The target is RmbA, from Enterobacteriaceae.

Target sequence, possibly a single domain of the protein: MLDRHNHLSSGFIFVDFSFPNLRRFTDLQWADSLADSGMHIVLISDRSLTPLANYWILKSNKIQGIIYSDDDDIVQQQKMHRLFTGRLANSKRGRTLNYTEFILLKRFVSGISIQQIVNIDNIDIKKLYVHKLRLENKLGHSIHKIISNIL

Starting minibinder sequence: SEEEKIDEFVIGLLDYVEEKEKKGEISVSTFKIILRLLAFLVLDSEIAFYAFKTLIKIALKNEKLRKLSFKVVSEKVPKELQEKIYKEVEEEQ

Co-folded model of the target and the binder:
């Protein structure tokens, strides 16, 4: 759905929320660019991206649900019922990136070095490494590995 | 209404599948998710039944997707509806 040009005035848009597409999901305007008000975005997601997905659920009222490929039938049925009854499909499950971790991820996927981040954000380098470690722990992968998988 | 939301959900899924098919990017795991979602809805929605048939036609073009669709249909869809699906798919070829 990354190249979709036409907007529906209402409806559901499904998005591959995956590591190869990660650069898009650190663009601050991706959800607003994809969907007009009244549209519902559903993320087809890797489980390890749950902390980023949860971040976006808090930031955007357009993101209404997350579907994982390994959800069992009962969980999938419960999610679909919540989507159709007009209830929010998500109580958050699992960890969530905070703003600092999201911005750090965005800078890394843009190719910005640690030294450049120190200069841009005026942050102590020791604190930056702590935030980087927390981000990596939440995502379950090193930044190096994450960046190597971006398309 | 709930029925309108189901219709919109199904239309969104069809748009997604058609776009992925045009790009040759449909993965087996993604197609399985979509089939399972639609199989759940076919008893409650005529448009979901139509969409499910459409996906089966797509699946028949690819050996791995064909096996997947037969498995999902046999496990998730009532037997009399299974027969209707295959008859209509065959007639529309």
């Amino acid at each position: 759905m990354l190249d979709r040009h036409n907007h529906l005035s209402s409806g559901f848009i499904f998005v591959d929320f995956s590591f190869p597409n990660l650069r898009r999901f650190t663009d601050l305007q991706w959800a607003d660019s994809l969907a007009d008000s009244g549209m519902h975005i559903v993320l087809i997601s890797d489980r390890s991206l749950t902390p980023l997905a949860n971040y976006w659920i808090l930031k955007s009222n357009k993101i209404q649900g997350i579907i994982y490929s390994d959800d069992d039938d009962i969980v999938q049925q419960q999610k679909m019922h919540r989507l159709f009854t007009g209830r929010l499909a998500n109580s958050k499950r699992g960890r969530t990136l905070n703003y600092t971790e999201f911005i750090l991820l965005k800078r890394f996927v843009s190719g910005i070095s640690i030294q450049q981040i120190v200069n841009i954000d005026n942050i102590d380098i020791k604190k930056l490494y702590v935030h980087k470690l927390r981000l990596e722990n939440k995502l379950g992968h090193s930044i190096h590995k994450i960046i190597s998988n971006i398309l | 209404s709930e029925e309108e939301k189901i219709d919109e959900f199904v239309i969104g899924l069809l748009d997604y599948v058609e776009e992925k098919e045009k790009k040759g990017e449909i993965s087996v795991s993604t197609f399985k998710i979509i089939l399972r979602l639609l199989a759940f809805l076919v008893l409650d929605s005529e448009i979901a039944f139509y969409a499910f048939k459409t996906l089966i036609k797509i699946a028949l073009k690819n050996e791995k997707l064909r096996k997947l669709s037969f498995k999902v249909v046999s496990e998730k869809v009532p037997k009399e509806l299974q027969e209707k699906i295959y008859k209509e798919v065959e007639e529309e070829q």

Every structure and effect on binding described here comes from a structure prediction model, so each is presumably a reasonable guess, but none has been measured.

The first step, Y16A, lowers predicted affinity. It trims an aromatic side chain in the binder's first helix to a methyl group. The model cannot place the binder reliably with either residue, so no contact explains the drop. The starting design remains the current lead.

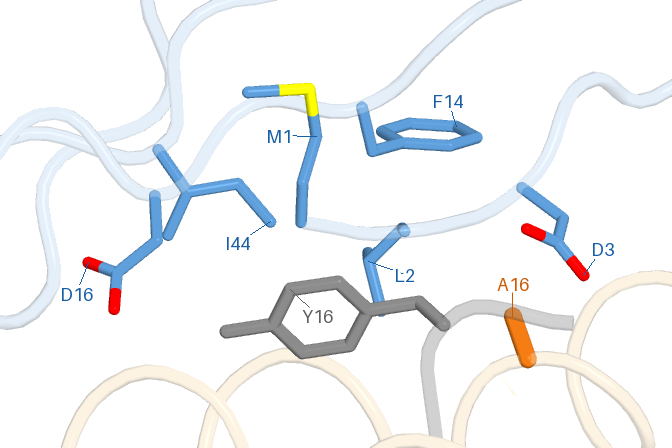
Y16A, with the old side chain in gray, the new one in orange and target residues, including Phe14, Asp16 and Ile44, in blue. In every panel, a dashed line is a polar contact in that particular model; only those that persist from model to model count as bonds in the text.

With V28E, in the second helix, the binder is far more likely to bind, by the model. It now settles into a defined position, yet its Glu28 makes no consistent contact with the target. The benefit is presumably indirect, perhaps because a charged side chain suits this spot better or discourages competing orientations. V28E is carried forward as the current lead.

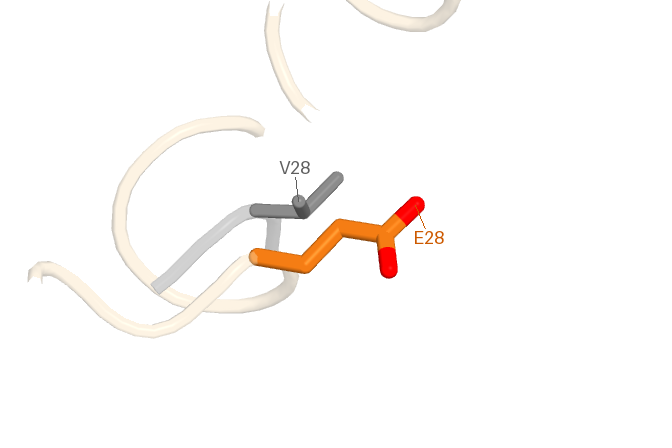
V28E, with no target residue close enough to be drawn.

Predicted affinity is much lower after L37E. The binder's Leu37, in the second helix, rests against target Ile67, Gln76 and Met80. Glutamate gains a hydrogen bond to Gln76 but loses Ile67, and the first helix gives up contacts with target Phe12 and Ser10. One hydrogen bond probably cannot repay the cost of pulling a charge out of water onto a largely nonpolar patch.

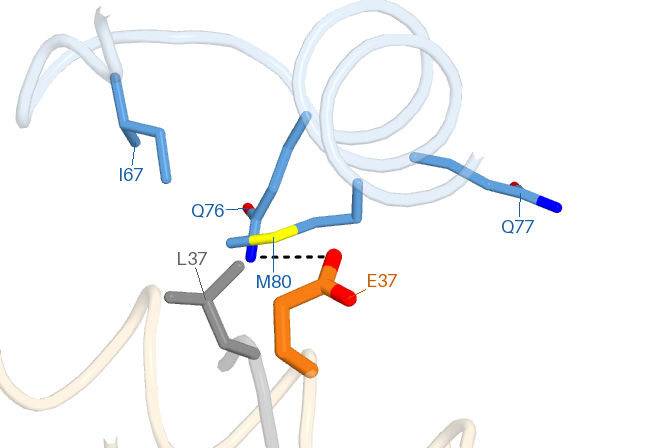
L37E beside target Ile67, Gln76, Gln77 and Met80.

Next door, R36E leaves the design far less likely to bind, by the model. The binder's Arg36 forms a salt bridge with target Asp73 and a hydrogen bond to the backbone of target Asp71. Glutamate loses both and brings a negative charge close to Asp73, a plausible source of repulsion. Binder Lys5 also slips off target Phe12 and Phe84.

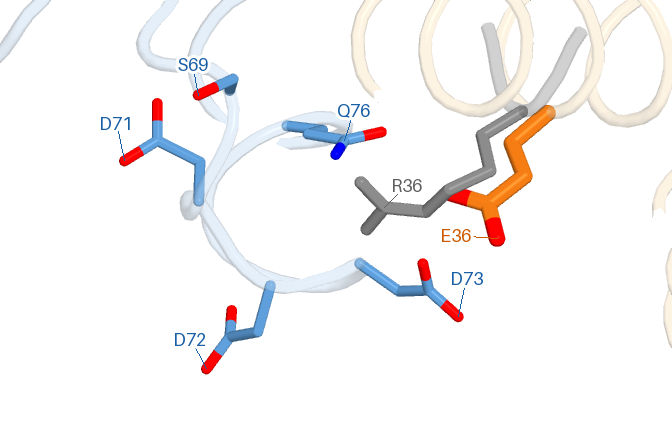
R36E among target Ser69, Asp71, Asp72, Asp73 and Gln76.

The paired mutations F9M+R36Y give a much lower predicted affinity. In the first helix, the binder's Phe9 nestles among target Phe12, Phe14, Met80, Leu83 and Phe84, whereas methionine no longer reaches Phe14 or Met80. Tyrosine at binder position 36 leans on target Asp73 but supplies neither the salt bridge nor the backbone hydrogen bond. Both changes look costly, and this step cannot divide the blame.

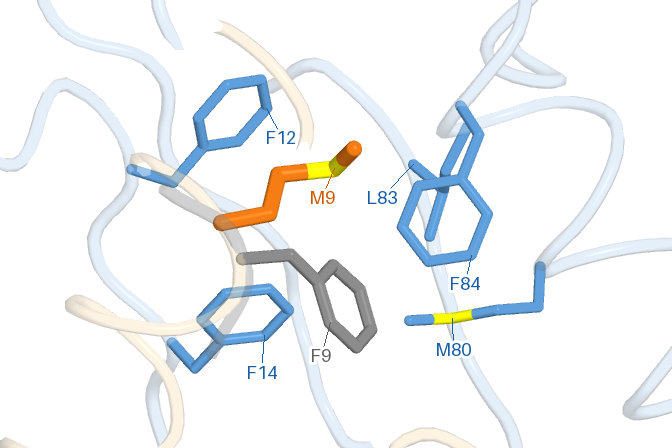
F9M with target Phe12, Phe14, Met80, Leu83 and Phe84.

By the model, F40I+L41M makes binding far less likely. In the current lead's second helix, Phe40 lies across target Asp73, Gln77 and Met80, and Leu41 meets target Phe84. The variant has no dependable placement at all. Both replacements are hydrophobic, which suggests that shape matters here too, although either mutation could be responsible.

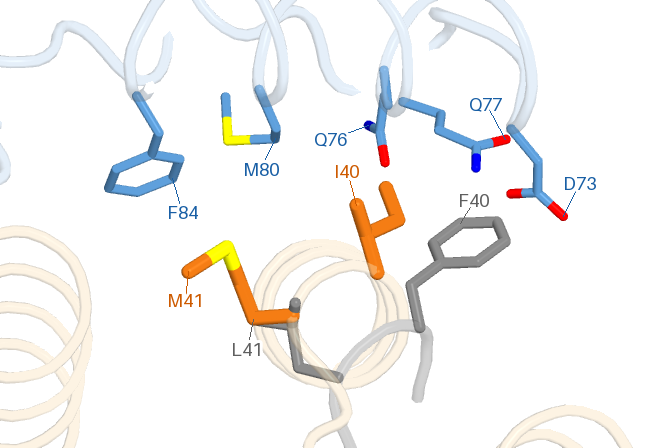
F40I+L41M near target Asp73, Gln76, Gln77, Met80 and Phe84.

S29I brings a lower predicted affinity. Binder position 29, in the second helix, only grazes target Ser69 with either side chain. Farther away, binder Lys5 loses target Phe12 and binder Tyr16 loses target Val15. A nonpolar group may have little to gain beside this polar loop, but the local contacts do not explain the decline. The current lead still carries only V28E.

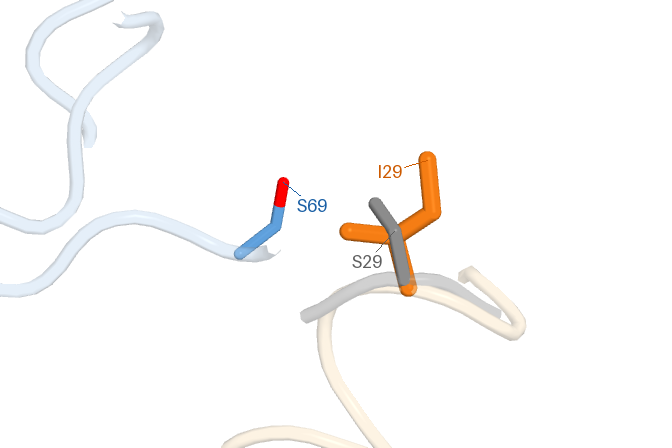
S29I next to target Ser69.

L37M yields a design that is more likely to bind, by the model. Methionine keeps the same target partners as leucine, namely Ile67, Gln76 and Met80, while a hydrogen bond from binder Tyr16 to target Asp16 disappears. No new contact accounts for the gain, but an unbranched, flexible side chain may fit the patch more comfortably. Together with L37E, this suggests that the site favors a nonpolar residue. L37M joins V28E in the current lead.

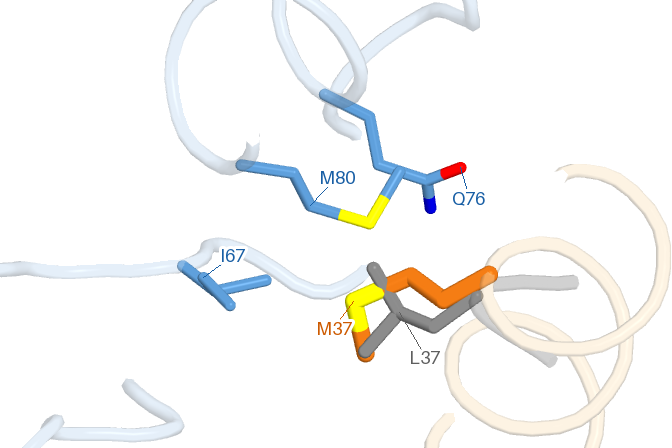
L37M against target Ile67, Gln76 and Met80.

Predicted affinity is essentially unchanged by I11L. The binder's Ile11, in the first helix, touches target Arg4, and leucine merely brushes it. That contact seems to contribute little, and the mutation is not kept.

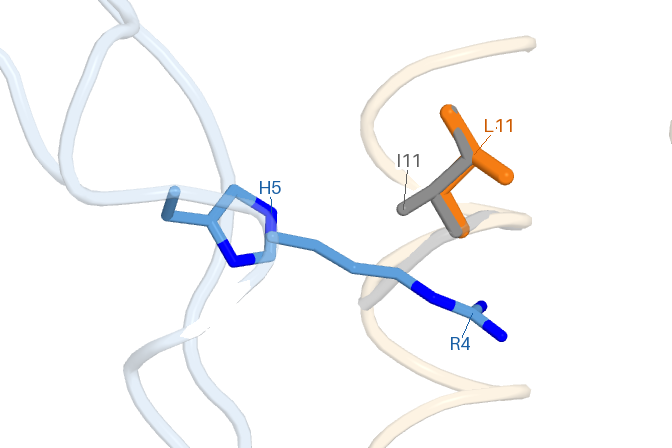
I11L near target Arg4 and His5.

After L14P, the binder is far less likely to bind, by the model. Its Leu14 has only a glancing contact with target Arg4, yet the variant can no longer be positioned with confidence. The likely cause lies within the binder. Proline lacks the backbone NH needed for helical hydrogen bonding and could distort the first helix, which presents Phe9 and Leu13 to the target.

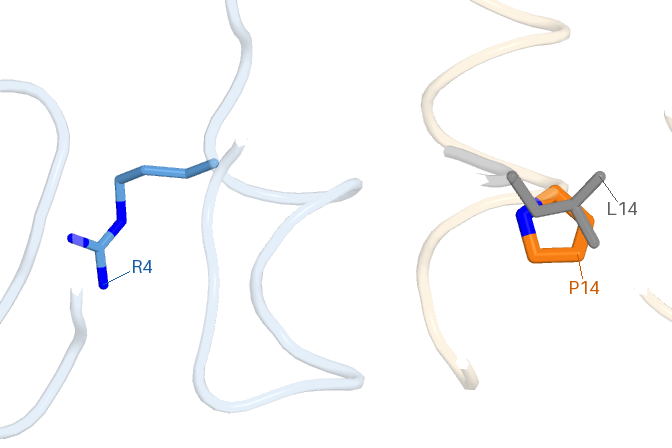
L14P near target Arg4.

L13F sharply lowers predicted affinity. The binder's Leu13 sits against Phe14 on a target strand, and with phenylalanine in its place the binding arrangement becomes uncertain. Aromatic rings often pair well, but this one may be too bulky or rigid for the space that leucine fills.

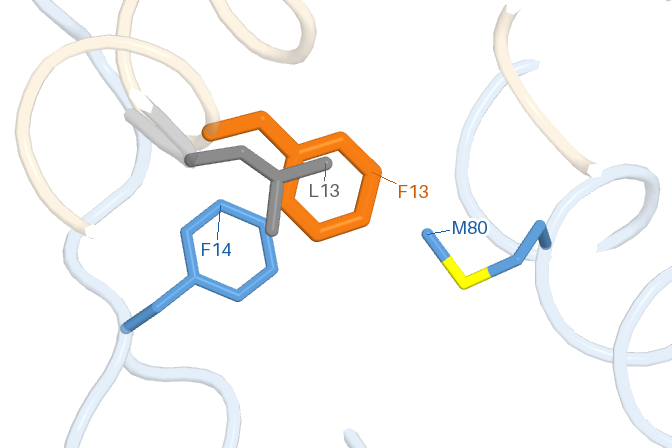
L13F beside target Phe14 and Met80.

With F40Y, the design is about as likely to bind as the current lead, by the model. Tyrosine covers target Gln77 and Met80 just as phenylalanine does, and binder Leu41 picks up a contact with Met80. The ring appears to do the work, with the added hydroxyl tolerated but unrewarded. The current lead keeps Phe40.

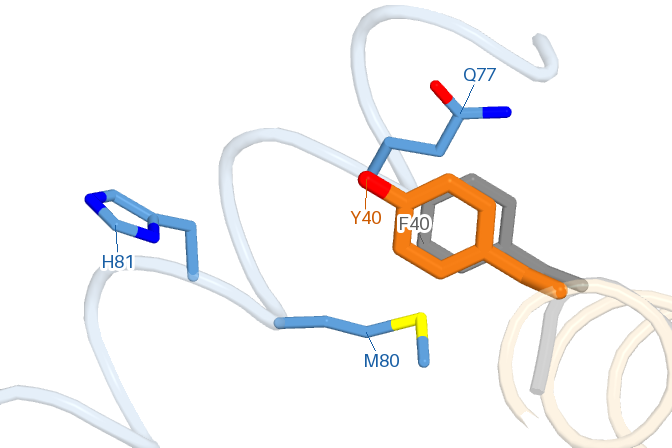
F40Y with target Gln77, Met80 and His81.

K5E leaves predicted affinity about where it was. The binder's Lys5, early in the first helix, lies along target Phe12 and Phe84, and glutamate retains only Phe84. Binder Glu8 also loses its hydrogen bond to target Ser10. Since even a charge reversal makes so little difference, these contacts are probably secondary. The mutation is left behind.

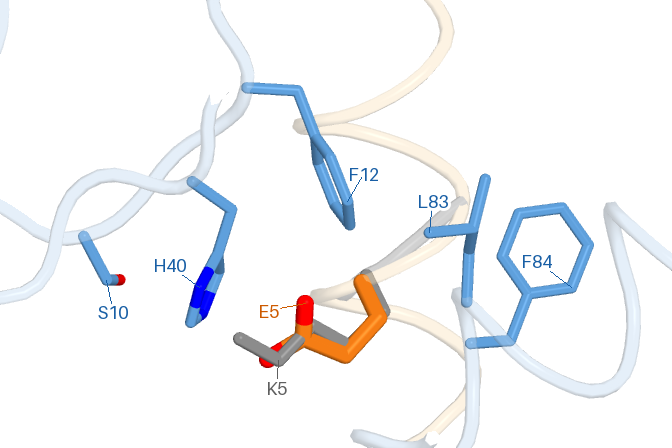
K5E among target Ser10, Phe12, His40, Leu83 and Phe84.

For L13K, predicted affinity is far lower. The contact between binder Leu13 and target Phe14 gives way to a complex the model cannot settle on. Lysine would put a charge against a hydrophobic surface. Taken with L13F, this suggests that the position needs both nonpolar character and roughly leucine's size and shape.

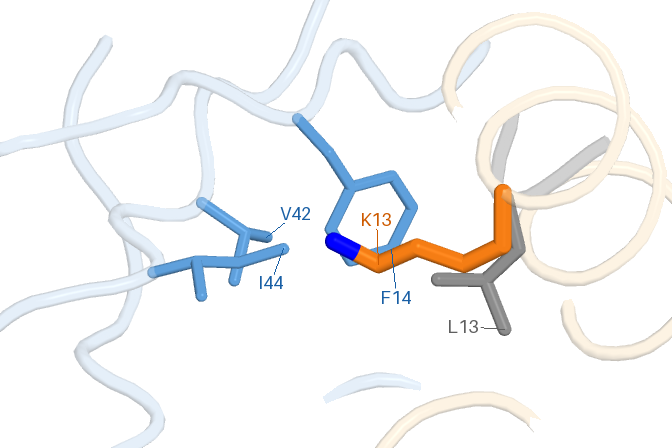
L13K, laid onto the earlier design's pose, with target Phe14, Val42 and Ile44.

The combination I33A+L43E, both in the second helix, is more likely to bind, by the model. The binder's Ile33 contacts target Ile67 and Gln76, whereas the smaller alanine rests on target Ser69 and hydrogen bonds to Gln76 through its backbone. Binder Ser29 gains a hydrogen bond to Ser69 and binder Arg36 now touches Gln76, while binder Ile11 and Asp15 let go of target Arg4. Removing bulk may let the helix seat more closely. Binder position 43 has no lasting target contact with either residue, but it could act indirectly, so neither mutation can be credited alone. Both are kept.

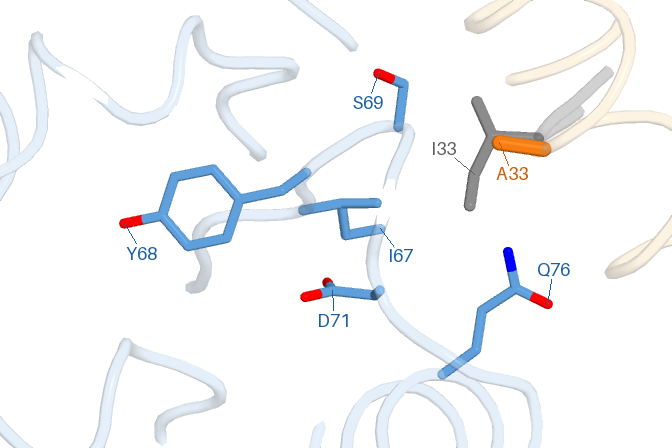
I33A beside target Ile67, Tyr68, Ser69, Asp71 and Gln76.

The best design overall carries V28E+I33A+L37M+L43E. Its predicted affinity is far higher than that of the start, and its modelled interface is confident.

Final sequence: SEEEKIDEFVIGLLDYVEEKEKKGEISESTFKAILRMLAFLVEDSEIAFYAFKTLIKIALKNEKLRKLSFKVVSEKVPKELQEKIYKEVEEEQ

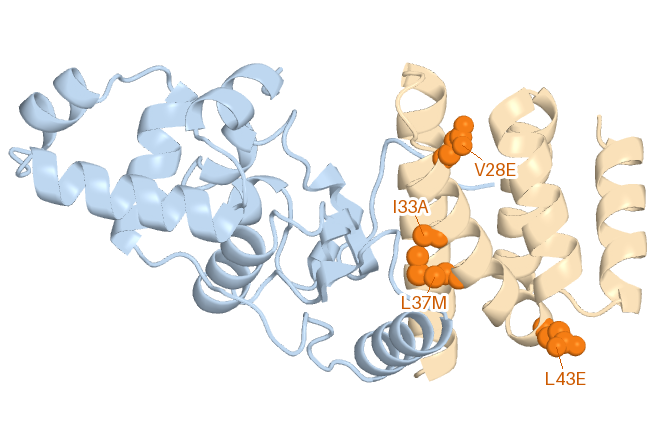
The whole final complex, with the target in pale blue, the binder in pale orange and side chains that differ from the start as orange spheres.

The predictions favor a binder that covers the hydrophobic surface formed by target Phe12, Phe14, Ile67, Met80, Leu83 and Phe84. The first helix does this with an aromatic Phe9 and an aliphatic Leu13, while its Tyr16 reaches target Phe14, Asp16 and Ile44. From the second helix, the model prefers a flexible, nonpolar methionine at 37 and accepts either phenylalanine or tyrosine at 40, with Leu41 meeting target Phe84. Binder Phe9, Leu41 and the ring at 40 are supported less directly, having been removed only in paired mutations.

Around that core, the predictions favor polar and charged partners. Binder Arg36 engages target Asp73 and the Asp71 backbone, and the final model adds support from salt bridges between binder Lys76 and target Asp73 and between binder Lys20 and target Asp16. Small residues at binder positions 29 and 33 appear to suit the target's Ser69 loop. Glutamate is strongly favored over valine at binder position 28 despite making no steady contact, while positions 5 and 11 tolerate the changes tried.

The model argues against charge at binder positions 13 and 37, an acidic residue facing target Asp73, an aromatic ring at 13, isoleucine at 29, alanine at 16 and proline in the middle of the first helix.